The starting design, a 64-residue minibinder, lies against the Chorein N-terminal domain of the Dictyostelium discoideum intermembrane lipid transfer protein vps13F. Its first strand pairs with a target strand, and its second helix covers a largely hydrophobic surface.

Target: FESIVSNLLTRYLKEYIKALNTDNLNISIWSGNVSLENLELKSRALEKFNLPFTIKEGFLGKLSLKIPWNNLKTEPVIVVIDQLYITASPKSTTVWNEEDEDLLLQKKLKKL

Starting binder: QPNRRIEVEYRGPDGKRFTMTVDSREDSREIRERAYEFVRENFGGDESALVAIIFATDLAKALQ

The two are predicted to dock like this:
């Protein structure tokens, strides 16, 4: 049912977005055209992706979804992210050694 | 389930756009690895671009 999918998507978005306003969100999801603006990301929401850095703060200017409910087999789901700003720090390394740093530098410079 | 394409579009602060097409059957780990390589090759490892692609693909897969 569309109502079940709408609830799942709403819960998914609330997992990543602080204080998400859900007024009319179900209507937008059912229409297949979702547009959200000025979103603040939850501070540790993206840790499950095992990124090579730690995200401290995130701001998303616009998130757009186009969901072709009637044509999912032939038309793509389109996700547009506009103006994403991230404050991040490197992940700590228990052992910082010259080999790891030198290897990364060599990979960047080896074409020179 | 049928294969569904996911088009992810990221618009950077300089107005540049890129699009990555993802098959809905791809493993999330494989998608992240492709995203790492794509961002490194095209945006010099821009952290915001990497986050945008990974978040958008994970969101789109949740719709499938």
């Amino acid at each position: 049912f569309e109502s079940i999918v709408s609830n799942l998507l709403t819960r998914y978005l609330k997992e990543y977005i602080k204080a998400l306003n859900t007024d009319n969100l179900n209507i937008s999801i059912w229409s297949g055209n979702v547009s959200l603006e000025n979103l603040e990301l939850k501070s540790r929401a993206l840790e499950k992706f095992n990124l090579p850095f730690t995200i401290k703060e995130g701001f998303l200017g616009k998130l757009s979804l186009k969901i072709p409910w009637n044509n999912l087999k032939t038309e793509p789901v389109i996700v547009v992210i506009d103006q994403l700003y991230i404050t991040a720090s490197p992940k700590s390394t228990t052992v910082w050694n010259e080999e790891d740093e030198d290897l990364l530098l060599q990979k960047k410079l080896k074409k020179l | 389930q049928p294969n569904r394409r996911i088009e992810v579009e990221y618009r950077g602060p300089d107005g540049k756009r890129f699009t990555m097409t993802v098959d809905s059957r791809e493993d999330s780990r494989e998608i992240r690895e492709r995203a790492y390589e794509f961002v490194r090759e095209n945006f010099g490892g821009d952290e915001s671009a990497l986050v945008a692609i990974i978040f958008a693909t994970d969101l789109a897969k949740a719709l499938q």

The structures and binding outcomes here all come from a predictive model, with nothing measured. Each step swaps binder residues in the reference, the best design so far; their contact partners belong to the target.

What happens with V8W, R11Y and A60L? V8 and A60 graze target V79, while R11 pairs backbones with I81 and rests against D82.

Prediction: A loss, and the reference stays. The binder can no longer be placed reliably, so no contacts explain the result, though the added bulk may crowd the interface.

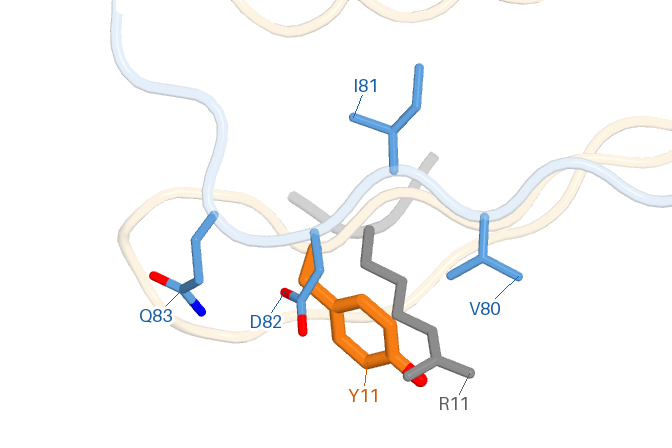
R11Y near target I81 and D82, with the old side chain gray, the new one orange and target residues blue. In every panel, a dashed line is a polar contact in that particular model; the discussion ignores those that don't recur across predictions.

How about E7Q and E47P? E7, in the pairing strand, touches target P76; E47, in the second helix, touches F53.

Prediction: The modelled interaction gets stronger, making this the reference. Q7 adds I78, P47 adds A88, and binder R11 forms a salt bridge with D82. Shedding charge beside these nonpolar patches may help, though neither swap is tested alone.

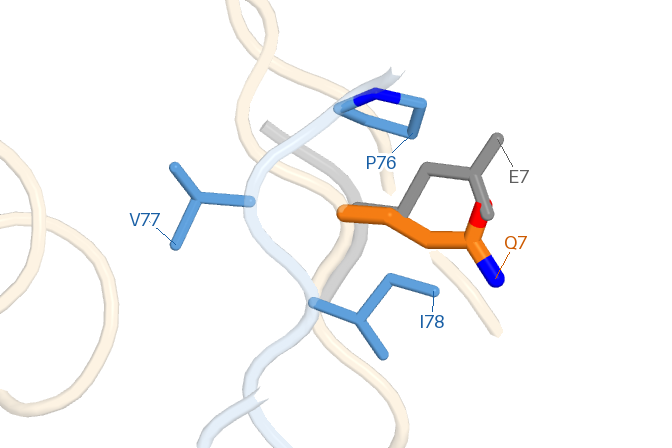
E7Q beside target P76, V77 and I78.

Near that helix's end, A62 meets target Y12, and L63 meets L9, I67 and V77. What do A62V and L63I do?

Prediction: A slight gain, and both carry forward. V62 also reaches L8 and L9, while I63 sits among L65, I67, W69 and V77. Fuller hydrophobic packing may offset binder D58's lost hydrogen bond to Y16.

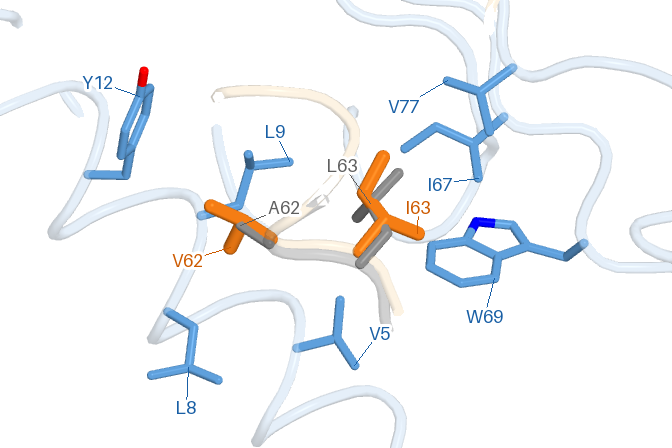
A62V and L63I among target L8, L9, Y12, I67 and W69.

Do N3S, S24A and E33R matter? Loop residue N3 brushes target K73, S24 has no steady partner, and E33, in the first helix, touches K108.

Prediction: Computed affinity rises, and the reference takes all three. S3 still only brushes K73, and neither A24 nor R33 holds a steady contact, leaving the gain unexplained locally.

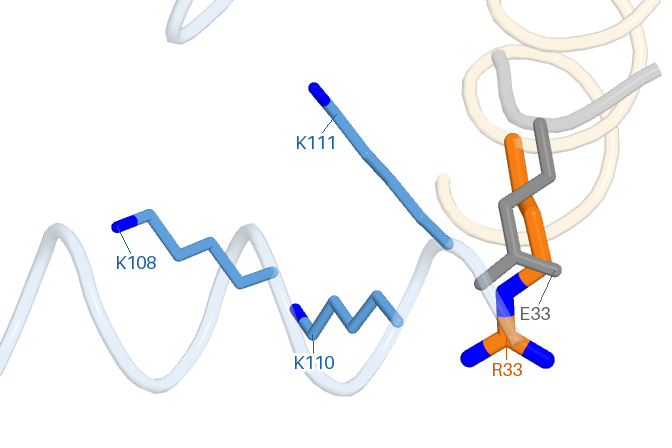
E33R with target K108, K110 and K111.

What follows from G12A, Y36L and V62A? G12's backbone hydrogen-bonds to target Q83, Y36 leans on P52, and V62 touches L8, L9 and Y12.

Prediction: Essentially no change, so the reference stands. A12 loses Q83, L36 shifts to W96, and A62 keeps only Y12. Valine's extra contacts may count for little, unless other changes compensate.

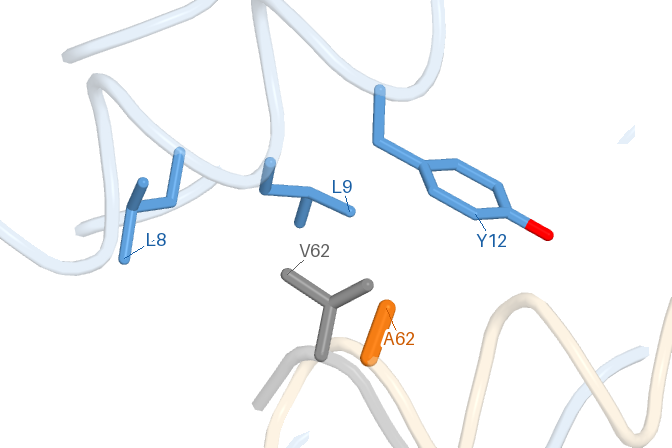
V62A facing target L8, L9 and Y12.

And R4G, S48A and A56G? R4 lies against target L72, S48 hydrogen-bonds to the backbone of L84 and I86, and A56 touches V79 and I81.

Prediction: A gain, giving a new reference. Both glycines make only faint contact, but A48 nestles against L84 and I86, and binder P47 and V51 also reach I86. The smaller side chains may let the helix settle onto this hydrophobic patch.

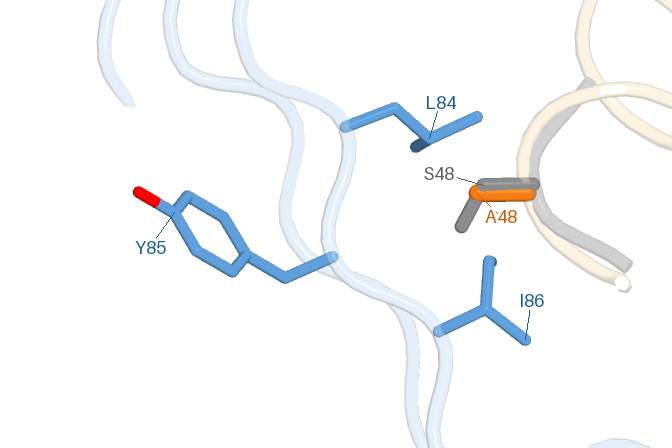
S48A beside target L84, Y85 and I86.

Binder I54 touches target F49, and V62 spans L8, L9 and Y12. Where do I54R and V62L lead?

Prediction: The modelled interaction gets weaker, and neither is kept. R54 adds a hydrogen bond to F49's backbone, while L62 loses L8. Charge beside the aromatic ring, or the longer leucine, may unsettle the helix, which also loses contacts at P47, L50 and V51.

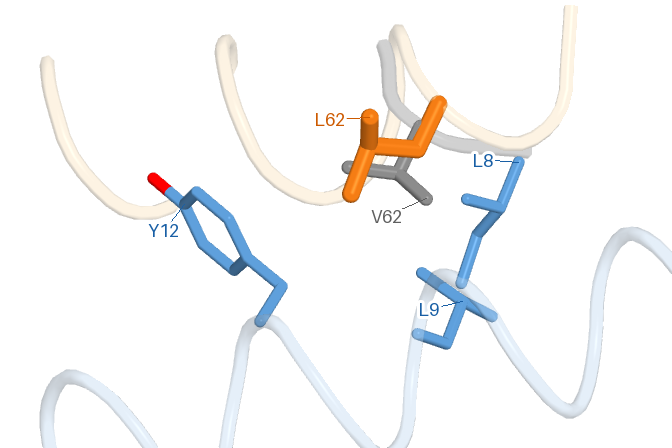
V62L against target L8, L9 and Y12.

What about P2N, I54Q and D58E? P2 skims target K73, I54 and D58 both touch F49, and D58 hydrogen-bonds to Y12.

Prediction: Computed affinity falls sharply; the reference holds. N2 meets K73 and Q54 retains F49, but E58 leaves Y12 and bonds to Y16. Glutamate may be too long here, or glutamine too polar beside F49.

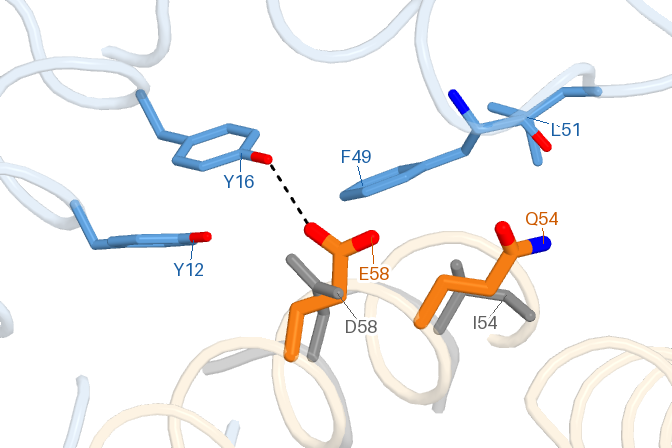
D58E and I54Q near target Y12, Y16 and F49.

How do S3E, Q7W and P13Y fare? In and around the pairing strand, S3 touches target K73, Q7 touches P76 and I78, and P13 touches Y85.

Prediction: A large loss, so all are dropped. E3 forms a salt bridge with K73, W7 keeps the same partners, and Y13 adds Q83. Binder P47 loses A88, but the contacts hardly explain so steep a fall.

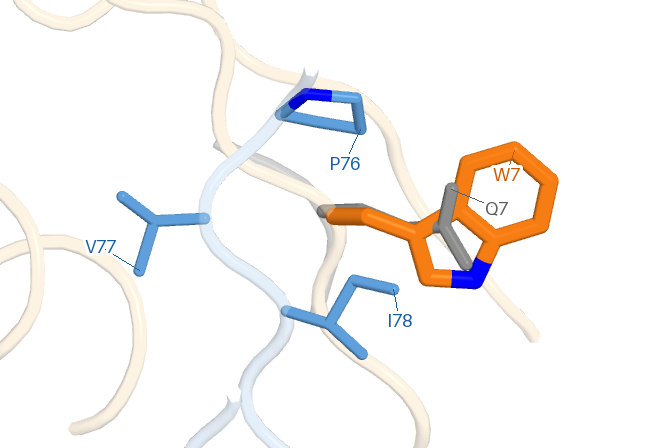
Q7W alongside target P76, V77 and I78.

Loop residue E26 has no lasting contact, while L50 rests on target L51, P52 and F53. What comes of E26D and L50Y?

Prediction: Modelled affinity falls, leaving the reference unchanged. D26 grazes K111, and Y50 retains leucine's partners. The cause is unclear, though a bulkier, more polar ring may fit this patch less well.

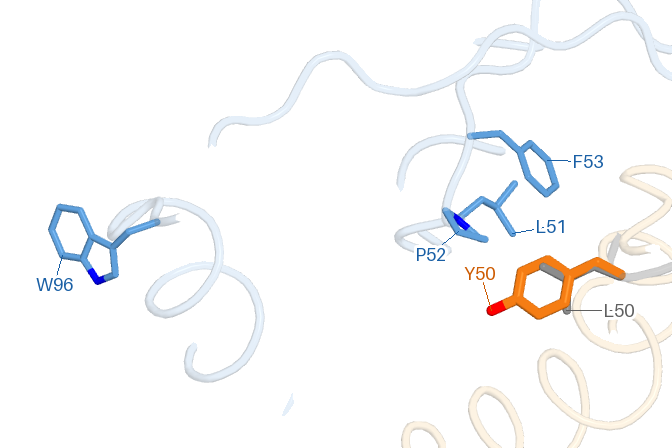
L50Y with target L51, P52, F53 and W96.

Suppose the step is R17S, S28E and F55P. R17 and S28 lack steady partners, while F55 meets target Y12, Y16 and F49. What then?

Prediction: The modelled interaction gets much weaker, and the swaps are discarded. No dependable bound arrangement emerges. Proline removes the aromatic ring and probably disrupts the middle of the helix, though the other swaps may contribute.

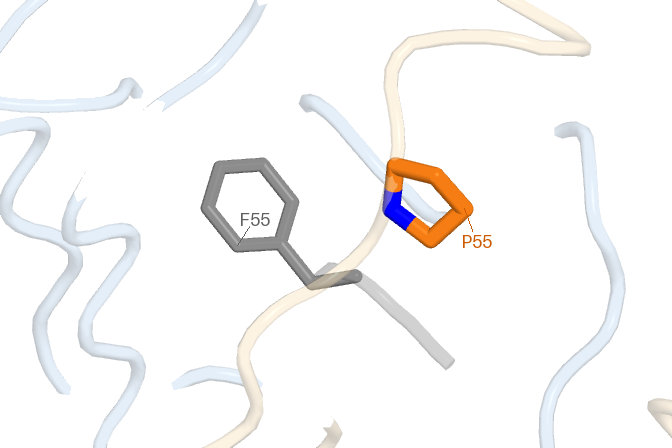
F55P, with the old binder overlaid on the new pose.

What do G4Y, G12Y and D58K bring? The glycines lightly touch target L72 and Q83, respectively; D58 hydrogen-bonds to target Y12 and contacts F49.

Prediction: A large loss, with nothing carried forward. Neither new tyrosine finds a steady partner, and K58 keeps the packing without the hydrogen bond. That missing bond, the reversed charge or lost glycine flexibility could be responsible.

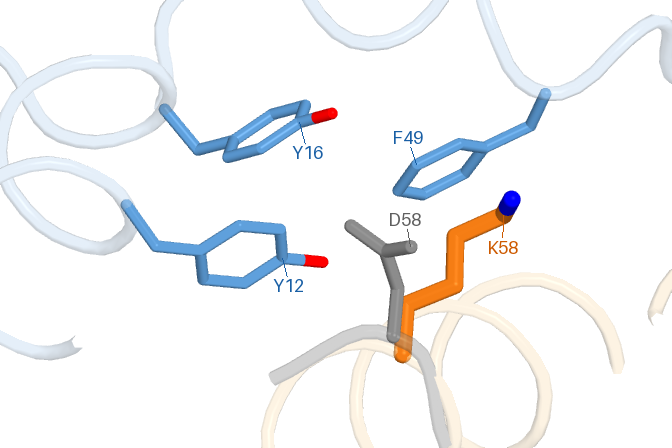
D58K beside target Y12, Y16 and F49.

G4 sits at the fringe of target L72, and I63 among L9, I67, W69 and V77. How do G4K and I63Y compare?

Prediction: Expected affinity falls, and the reference remains. K4 has no steady contact; Y63 hydrogen-bonds to the backbone of V5 and L9 but leaves V77. Its ring may displace the helix, since binder P47 and V51 both lose I86.

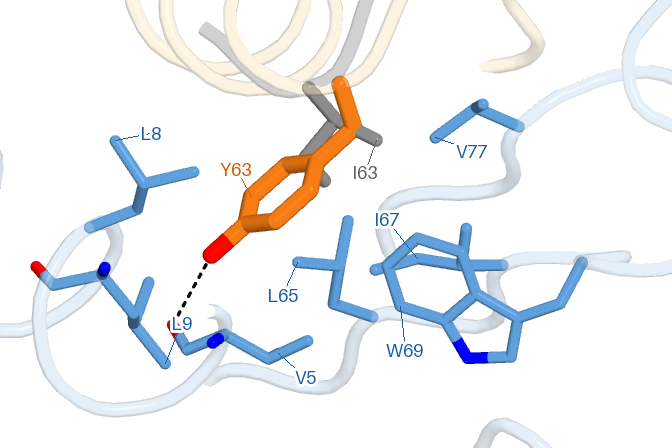
I63Y among target V5, L9, I67, W69 and V77.

What if S3N and A48S restore two starting residues? S3 touches target K73, and A48 touches L84 and I86.

Prediction: The modelled interaction weakens, so S3 and A48 stay. N3 loses K73, while S48 regains its hydrogen bonds but gives up packing against I86. This fits a preference for nonpolar contact there, although position 3 could also matter.

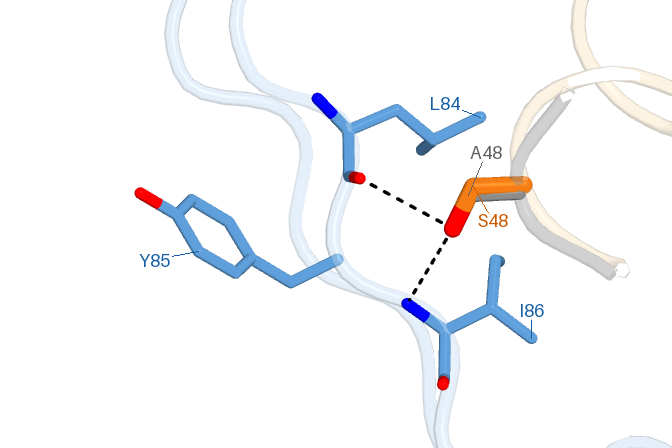
A48S next to target L84, Y85 and I86.

Where do G4R, Q7E and V51A take the design? G4 skims target L72, Q7 touches P76 and I78, and V51 fits among F53, L84 and I86.

Prediction: A loss, and the reference is retained. R4 finds no steady partner, E7 loses I78, and A51 makes only glancing contacts. Alanine probably underfills the hydrophobic site, and charge at position 7 may add a cost.

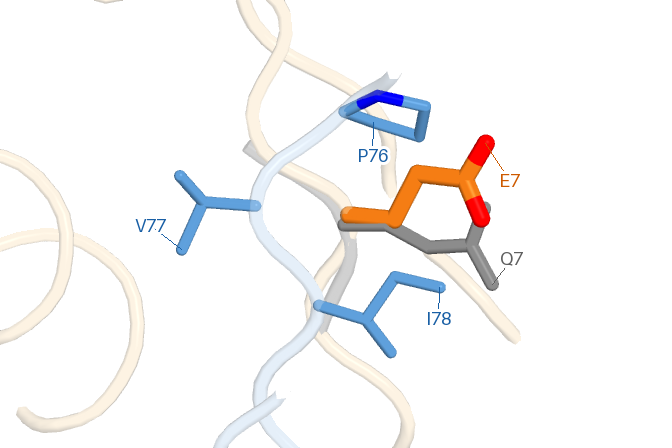
Q7E by target P76, V77 and I78.

The best design overall carries N3S, R4G, E7Q, S24A, E33R, E47P, S48A, A56G, A62V and L63I. It shows a large predicted gain over the start, with a confidently modelled interface.

Final binder: QPSGRIQVEYRGPDGKRFTMTVDAREDSREIRRRAYEFVRENFGGDPAALVAIIFGTDLAKVIQ

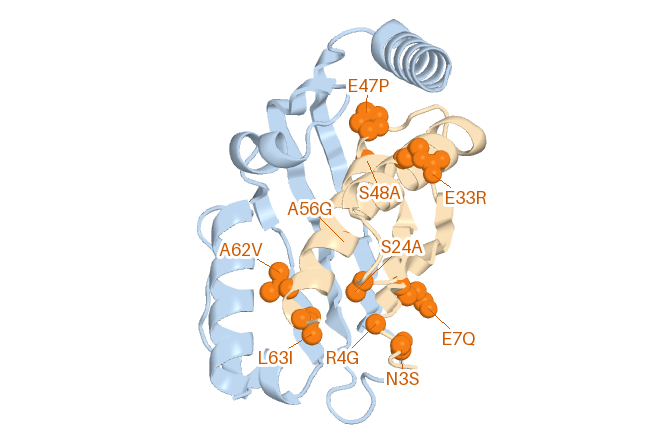
The final complex, with the target pale blue, the binder pale orange and side chains changed from the start as orange spheres.

So what does this target want? The predictions favor a strand whose backbone, at binder positions 5, 7, 9 and 11, pairs with target V77, V79, I81 and Q83, with neutral Q7 beside I78 and positive R11 beside D82.

They also favor a closely fitted nonpolar helix: compact P47, A48 and V51 against target I86, L50 against F53, I54 and aromatic F55 against F49, and aliphatic L59 and I63 around L9. The short acid D58 supplies a hydrogen bond to target Y12, while position 62 appears to accept alanine or valine.

Because swaps came in groups, the cautions are inferences. The predictions lean against proline in mid-helix, polar residues at 54, replacing D58, shrinking V51, tyrosine at 50 or 63, and added bulk in and around the pairing strand. Extra hydrogen bonds or salt bridges do not ensure a predicted gain, particularly when hydrophobic packing is lost along the way.